# A minibinder against a HicB family antitoxin

The starting design was a 94-residue helical minibinder, set mainly by helices 3 and 5 against a type II toxin-antitoxin system HicB family antitoxin from Verrucomicrobiota.

Target sequence: MDNLLKYRRMALKMAEIVDLGDYEGYAAKIPGFAGLMAVGASKREAVSELASALDDWMSLALKRGLGLPALNAPKTSRSRVLVSA

Starting design: MSLVEVLERIIDKFEEYFPENHAEELRRLRRILREDTSTEALIDVMDDIMIIMMELYYGEFPVDPDEYEEMYRELIGEGLLISFHRAYRALKRQ

The predicted pose of the binder on its target:
Amino acid sequence: MDNLLKYRRMALKMAEIVDLGDYEGYAAKIPGFAGLMAVGASKREAVSELASALDDWMSLALKRGLGLPALNAPKTSRSRVLVSA
Amino acid sequence: MSLVEVLERIIDKFEEYFPENHAEELRRLRRILREDTSTEALIDVMDDIMIIMMELYYGEFPVDPDEYEEMYRELIGEGLLISFHRAYRALKRQ
């Protein structure tokens, strides 16, 4: 049985960072986590913000009975996510 | 662009791509934006927008993934999602 802390840690390892250019900072998101994004002035800040955003996102998903996405290996992508609690 | 304007444009995009999904909820969110722009109300609207994005993507009856991706690319390309999340972070820190 995977615990939520391990799930959170593995999800954050999948984060993708985009340079926003023009001194606008960075955006971070995780594939398959619809509606999840964070912004920061540096890559480190964007990932730190993403960790907090993921906590909020997971809380919202669980409150609505949507479960959490199944995690992919880093080399694969998903067009859909499995619903689990 | 104001936060209310950003949120209204995101709702417009939801209705453009998925006019039959969440229509009553989107009407409720627009009403809130007209009547109560307190920090608490704005955070609630933003939470509900994120929930709608989740439900469209992997809820019980998800939408066509190609249409979802097209909507998502437009939300990014117009700067709406970046503005949304920048504001969300700022409001949560207050």

Binder helix 3 and the following loop covered a hydrophobic target patch (Trp57, Leu60, Ala61, Leu66) and reached the target loop around Ala34. Helix 5 lay against the target's Leu20, Glu24, Met37 and Val39. Nothing was measured: all structures and effects on binding were computed.

1. Mutating histidine 85 to asparagine, in helix 5, was predicted to be tolerated, and the parent sequence stayed unchanged. Histidine had hydrogen-bonded to the backbone of target Gly35 and Met37. The smaller amide kept the Gly35 bond and still rested against Met37, which apparently sufficed, even though binder Arg86 lost its polar contacts with target Glu24.

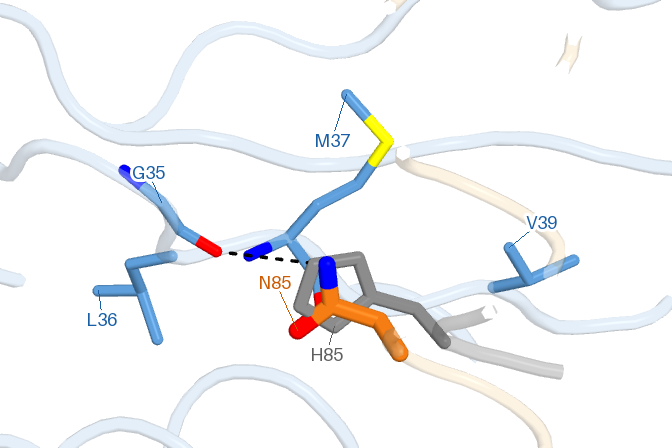
Histidine 85 to asparagine, with the old side chain gray, the new one orange and target residues, including Gly35 and Met37, blue. Throughout, dashed lines are the polar contacts of just the one model drawn; a bond that most other predictions lack is treated as absent in the text.

2. Tyrosine 57 to glutamine, in helix 3, came out behind in the prediction. The ring had lain against target Gly32 and Ala34, whereas glutamine hydrogen-bonded to the Gly32 backbone, and binder Tyr58 shifted off target Leu66. The hydrogen bond seemed a poor exchange for a broad aromatic surface.

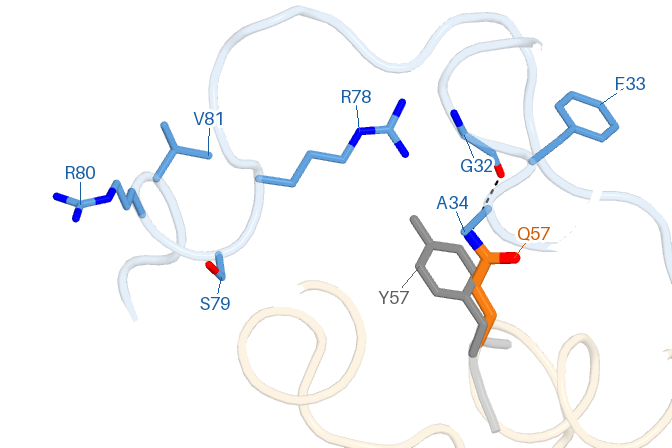
Tyrosine 57 to glutamine, near target Gly32, Phe33 and Ala34.

3. With tyrosine 57 to histidine and, in the adjoining loop, tyrosine 58 to threonine, the modelled interaction got weaker. His57 kept target Ala34 but lost Gly32, while Thr58 left target Trp57 and Leu66 for Arg78 and Arg80. Reduced hydrophobic cover was a plausible cause, though the mutations could not be judged separately.

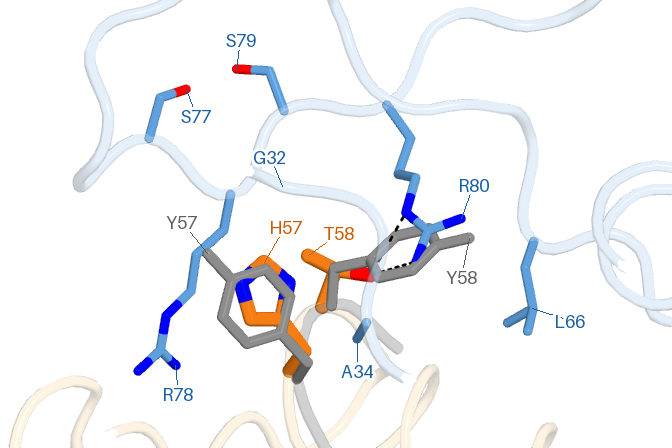
Tyrosine 57 to histidine and tyrosine 58 to threonine, with target Ala34, Leu66, Arg78 and Arg80.

4. Tyrosine 58 to arginine came out ahead in the prediction and entered the parent sequence. In place of ring contacts with target Trp57 and Leu66, arginine hydrogen-bonded to the backbone of Leu66 and Gly67 and lay along Pro69. A long side chain tipped with hydrogen-bond donors probably suited this loop's carbonyls. Elsewhere, binder His85 lost its bond to target Gly35.

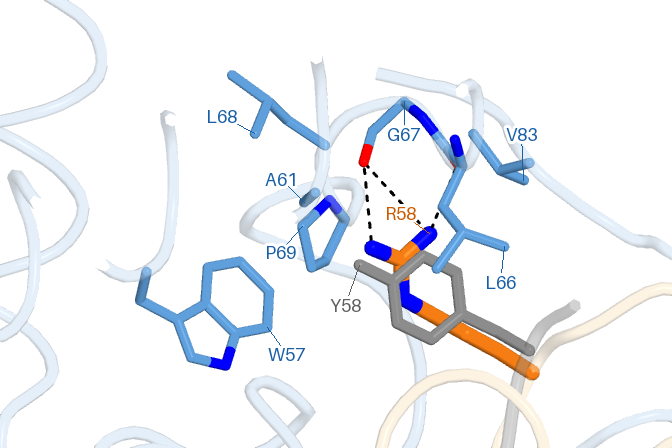
Tyrosine 58 to arginine, beside target Trp57, Leu66, Gly67 and Pro69.

5. Arginine 89 to tryptophan, in helix 5, was predicted to be severely damaging. A salt bridge to target Glu49 gave way to ring contacts with Ala53 and Asp56. This acidic face of the target helix appeared to favor a positive charge over aromatic bulk.

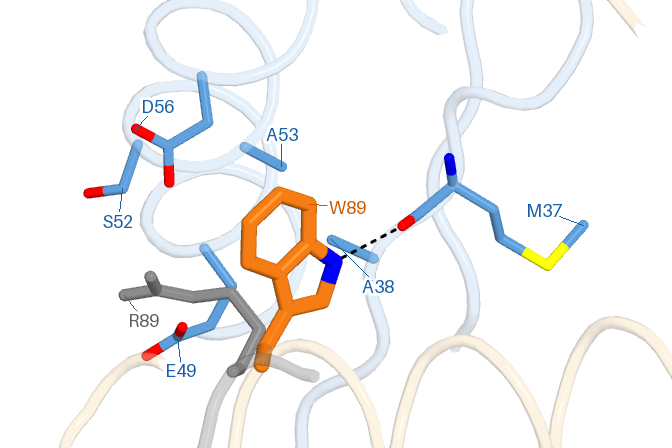
Arginine 89 to tryptophan, with target Glu49, Ala53 and Asp56.

6. Changing arginine 58 to leucine made the design less likely to bind, by the model. Leucine touched target Trp57, Arg78 and Arg80, and its backbone bonded to Arg80. Its side chain could not replace arginine's hydrogen bonds to Leu66 and Gly67, which was probably the greater loss.

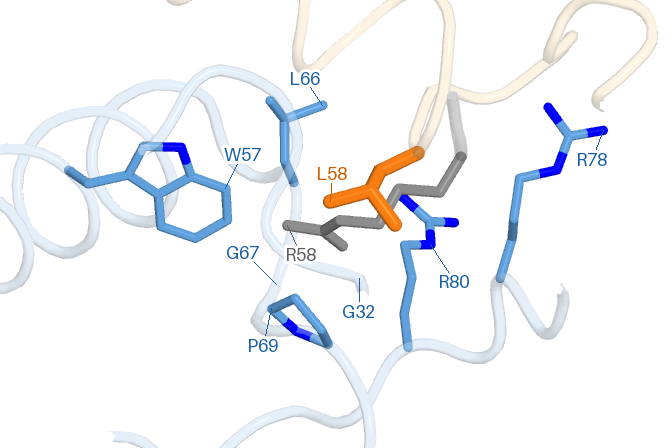
Arginine 58 to leucine, among target Trp57, Leu66, Arg78 and Arg80.

7. The mutant combining glutamate 55 to aspartate with proline 62 to threonine fell far behind in the prediction. On helix 3, Glu55 had formed a salt bridge with target Arg64 and leaned on Leu66; the shorter aspartate lost the bridge and hardly reached Leu66. Binder loop position 62 made no lasting target contact either way, but removing proline may have loosened the loop, so either mutation could have been responsible.

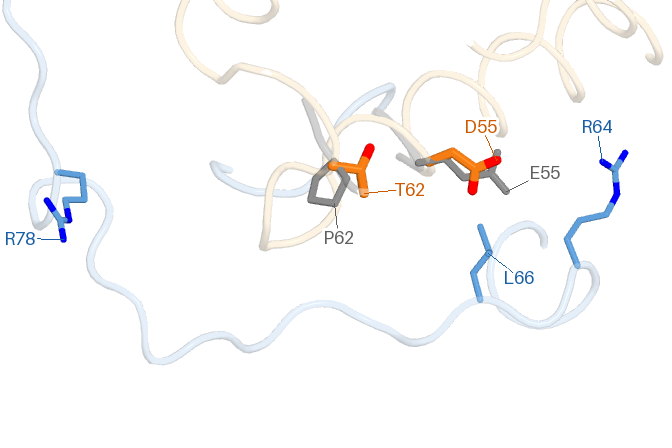
Glutamate 55 to aspartate and proline 62 to threonine, with target Arg64, Leu66 and Arg78.

8. Arginine 58 to methionine weakened the modelled interaction. Methionine reached target Trp57, Leu66, Pro69 and Arg80, but the hydrogen bonds to the Leu66 and Gly67 backbone disappeared. As with leucine, extra nonpolar contact did not seem to compensate.

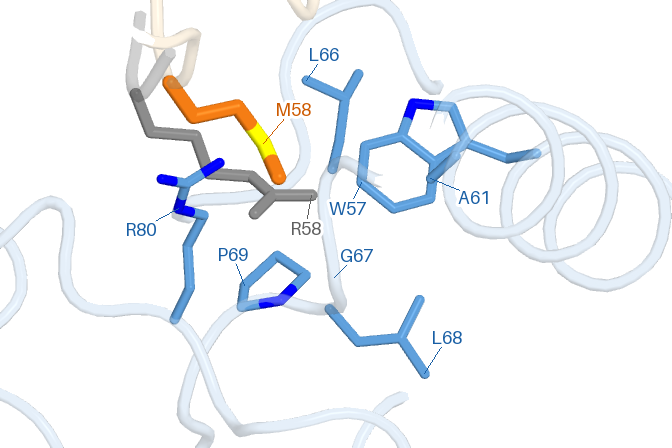
Arginine 58 to methionine, near target Trp57, Leu66, Pro69 and Arg80.

9. Together, isoleucine 51 to valine and tyrosine 72 to glutamate were predicted to be advantageous, and both joined the parent sequence. Valine preserved the helix 3 contacts with target Leu60 and Arg64. On helix 4, tyrosine had only grazed target Lys29 and Met37, whereas glutamate formed a salt bridge with Lys29. Binder Met54, Tyr68 and Ile82 also gained contacts. The charge pair offered a plausible explanation, but neither mutation was tried alone.

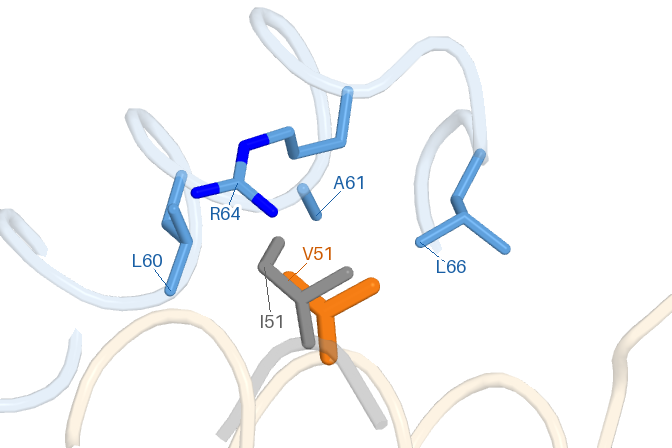
Isoleucine 51 to valine, beside target Leu60 and Arg64.

10. Aspartate 48 to serine with isoleucine 82 to leucine came out behind in the prediction. Serine gave up a helix 3 salt bridge to target Arg64. On helix 5, leucine kept target Leu20 but traded Val39 for Met37. The lost charge, the altered fit or both may have mattered.

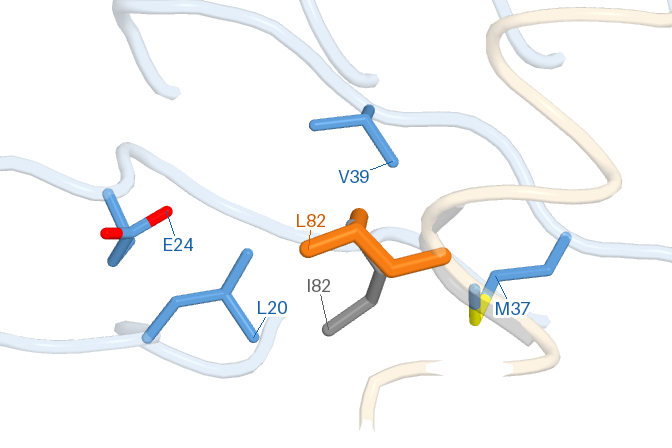
Isoleucine 82 to leucine, with target Leu20, Met37 and Val39.

11. Pairing aspartate 48 to histidine with arginine 58 to lysine was predicted to be damaging. Histidine lost the bridge to target Arg64, and lysine, despite its positive charge, found no stable partner in the target loop. Binder Asp47 and Met50 also came away from target Leu60, so the cost could not be assigned to one mutation.

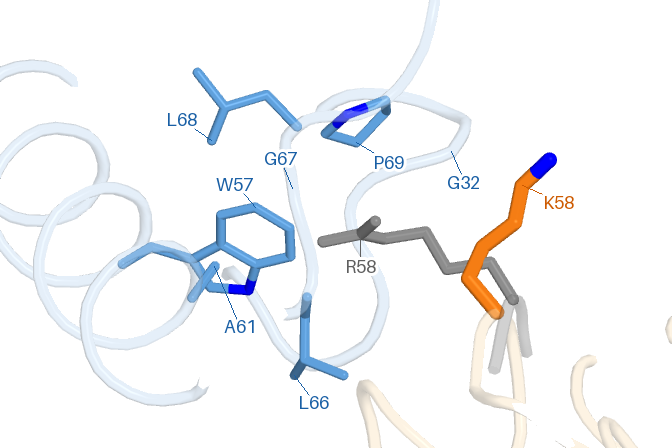
Arginine 58 to lysine, near target Leu66, Gly67 and Pro69.

12. After methionine 53 to glycine and glutamate 55 to alanine, both in helix 3, the modelled interaction was weaker. Position 53 no longer covered target Gly35, and alanine only brushed target Leu66. Both mutations removed contact surface, and glycine may also have destabilized the helix.

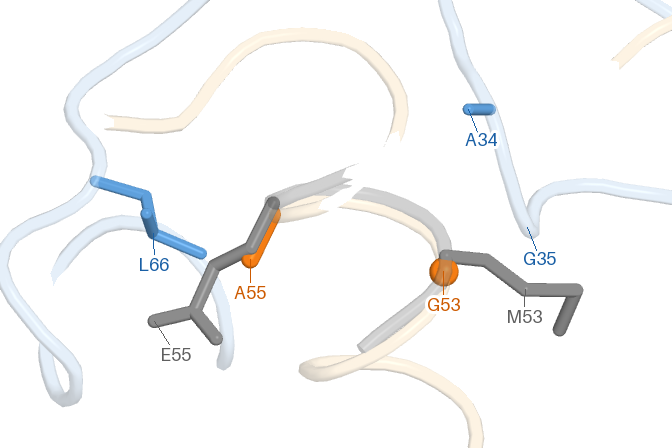
Methionine 53 to glycine and glutamate 55 to alanine, with target Ala34, Gly35 and Leu66.

13. A mutant carrying glutamate 55 to valine and arginine 89 to phenylalanine was less likely to bind, by the model. Valine still met target Leu66, while phenylalanine settled against Ala53 without the bridge to Glu49. Binder Arg86 also lost its hydrogen bond to target Glu24. The result echoed tryptophan at position 89, although valine may have contributed.

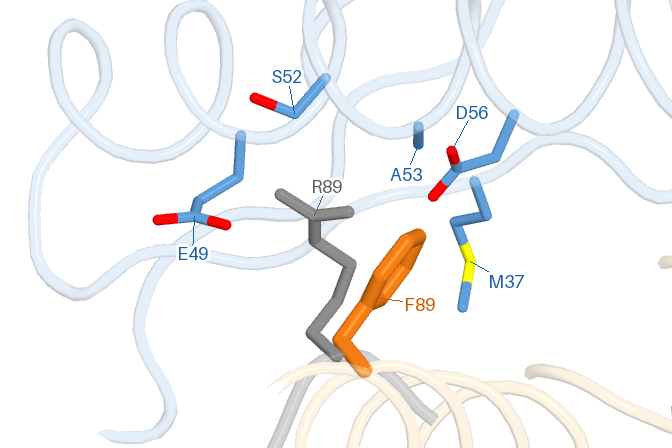
Arginine 89 to phenylalanine, beside target Glu49 and Ala53.

14. Methionine 50 to serine, in helix 3, left the prediction about level and was not kept. Methionine had rested on target Leu60, which serine scarcely reached. Elsewhere, binder Lys92 gained a salt bridge to target Asp56, and binder His85 lost its bond to target Gly35. Either the methionine contact mattered little or these shifts balanced out.

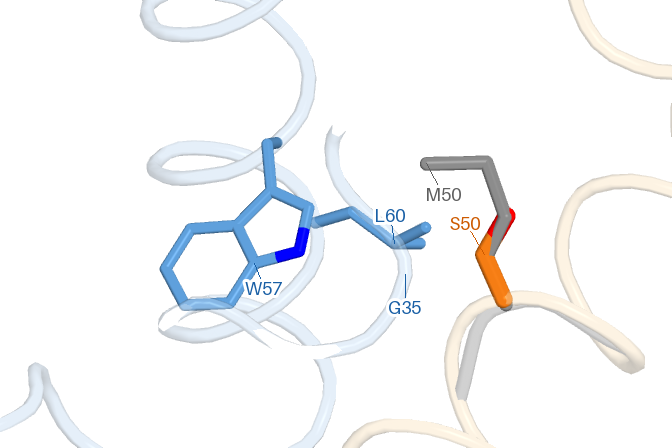
Methionine 50 to serine, with target Gly35, Trp57 and Leu60.

15. Tyrosine 57 to serine was predicted to be damaging. Serine lost target Gly32 and only skimmed Ala34, and binder Ile82 slipped off target Val39. Like glutamine earlier, this suggested that the target loop was better served by a ring lying across it.

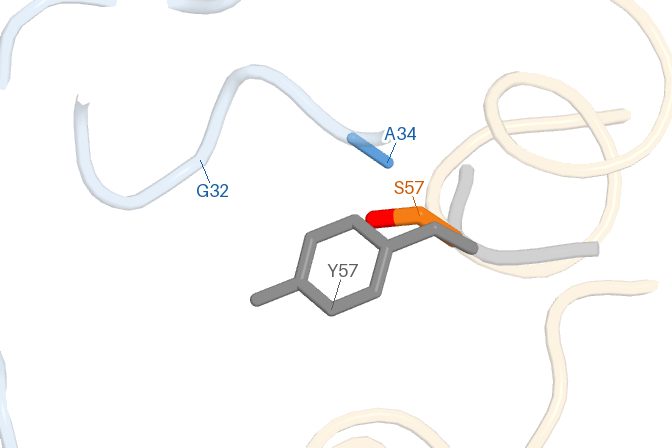
Tyrosine 57 to serine, near target Gly32 and Ala34.

16. Arginine 93 to alanine, in helix 5, was predicted to be tolerated but was not carried forward. Alanine lost the salt bridge to target Glu49 and made no lasting contact. Binder Arg89 also paired with Glu49 in the parent sequence, perhaps making Arg93 redundant.

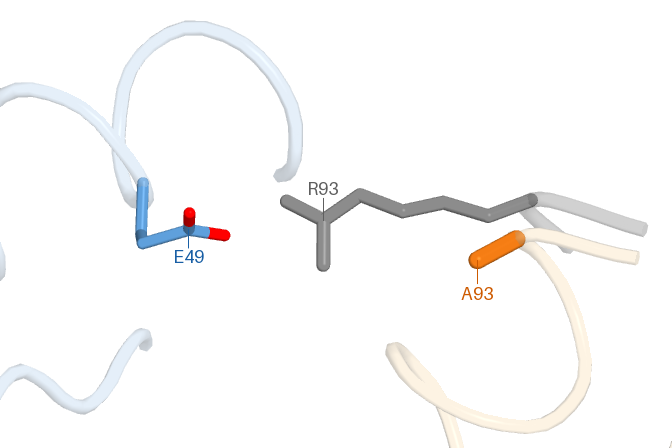
Arginine 93 to alanine, with target Glu49.

The best design was mutant 9, which carried isoleucine 51 to valine, tyrosine 58 to arginine and tyrosine 72 to glutamate. It came out far ahead of the starting design in the prediction, and its interface was modelled with confidence.

Final sequence: MSLVEVLERIIDKFEEYFPENHAEELRRLRRILREDTSTEALIDVMDDIMVIMMELYRGEFPVDPDEYEEMERELIGEGLLISFHRAYRALKRQ

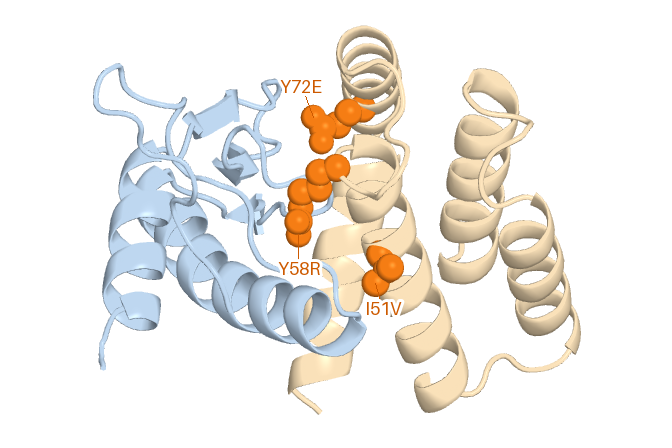
The final complex, with the target pale blue, the binder pale orange and side chains that differ from the start as orange spheres.

Overall, the predictions favored a hydrophobic center edged with specific polar contacts. Binder Val51 and Met54 covered the patch around target Leu60, although Met54 was never varied, while Met53 and an aromatic Tyr57 covered the target loop from Gly32 to Gly35. Arginine did best at binder position 58, where it bonded to the target backbone, and either histidine or asparagine served at 85. The favored charges complemented the target: acids at binder positions 48 and 72 facing Arg64 and Lys29, both supported only by paired mutations, and arginine at 89 facing Glu49. Binder Met50 and Arg93 could each be trimmed at little predicted cost. The predictions disfavored smaller polar residues at 57, hydrophobic replacements for arginine at 58 or 89 and, less certainly, shorter side chains at 53 and 55.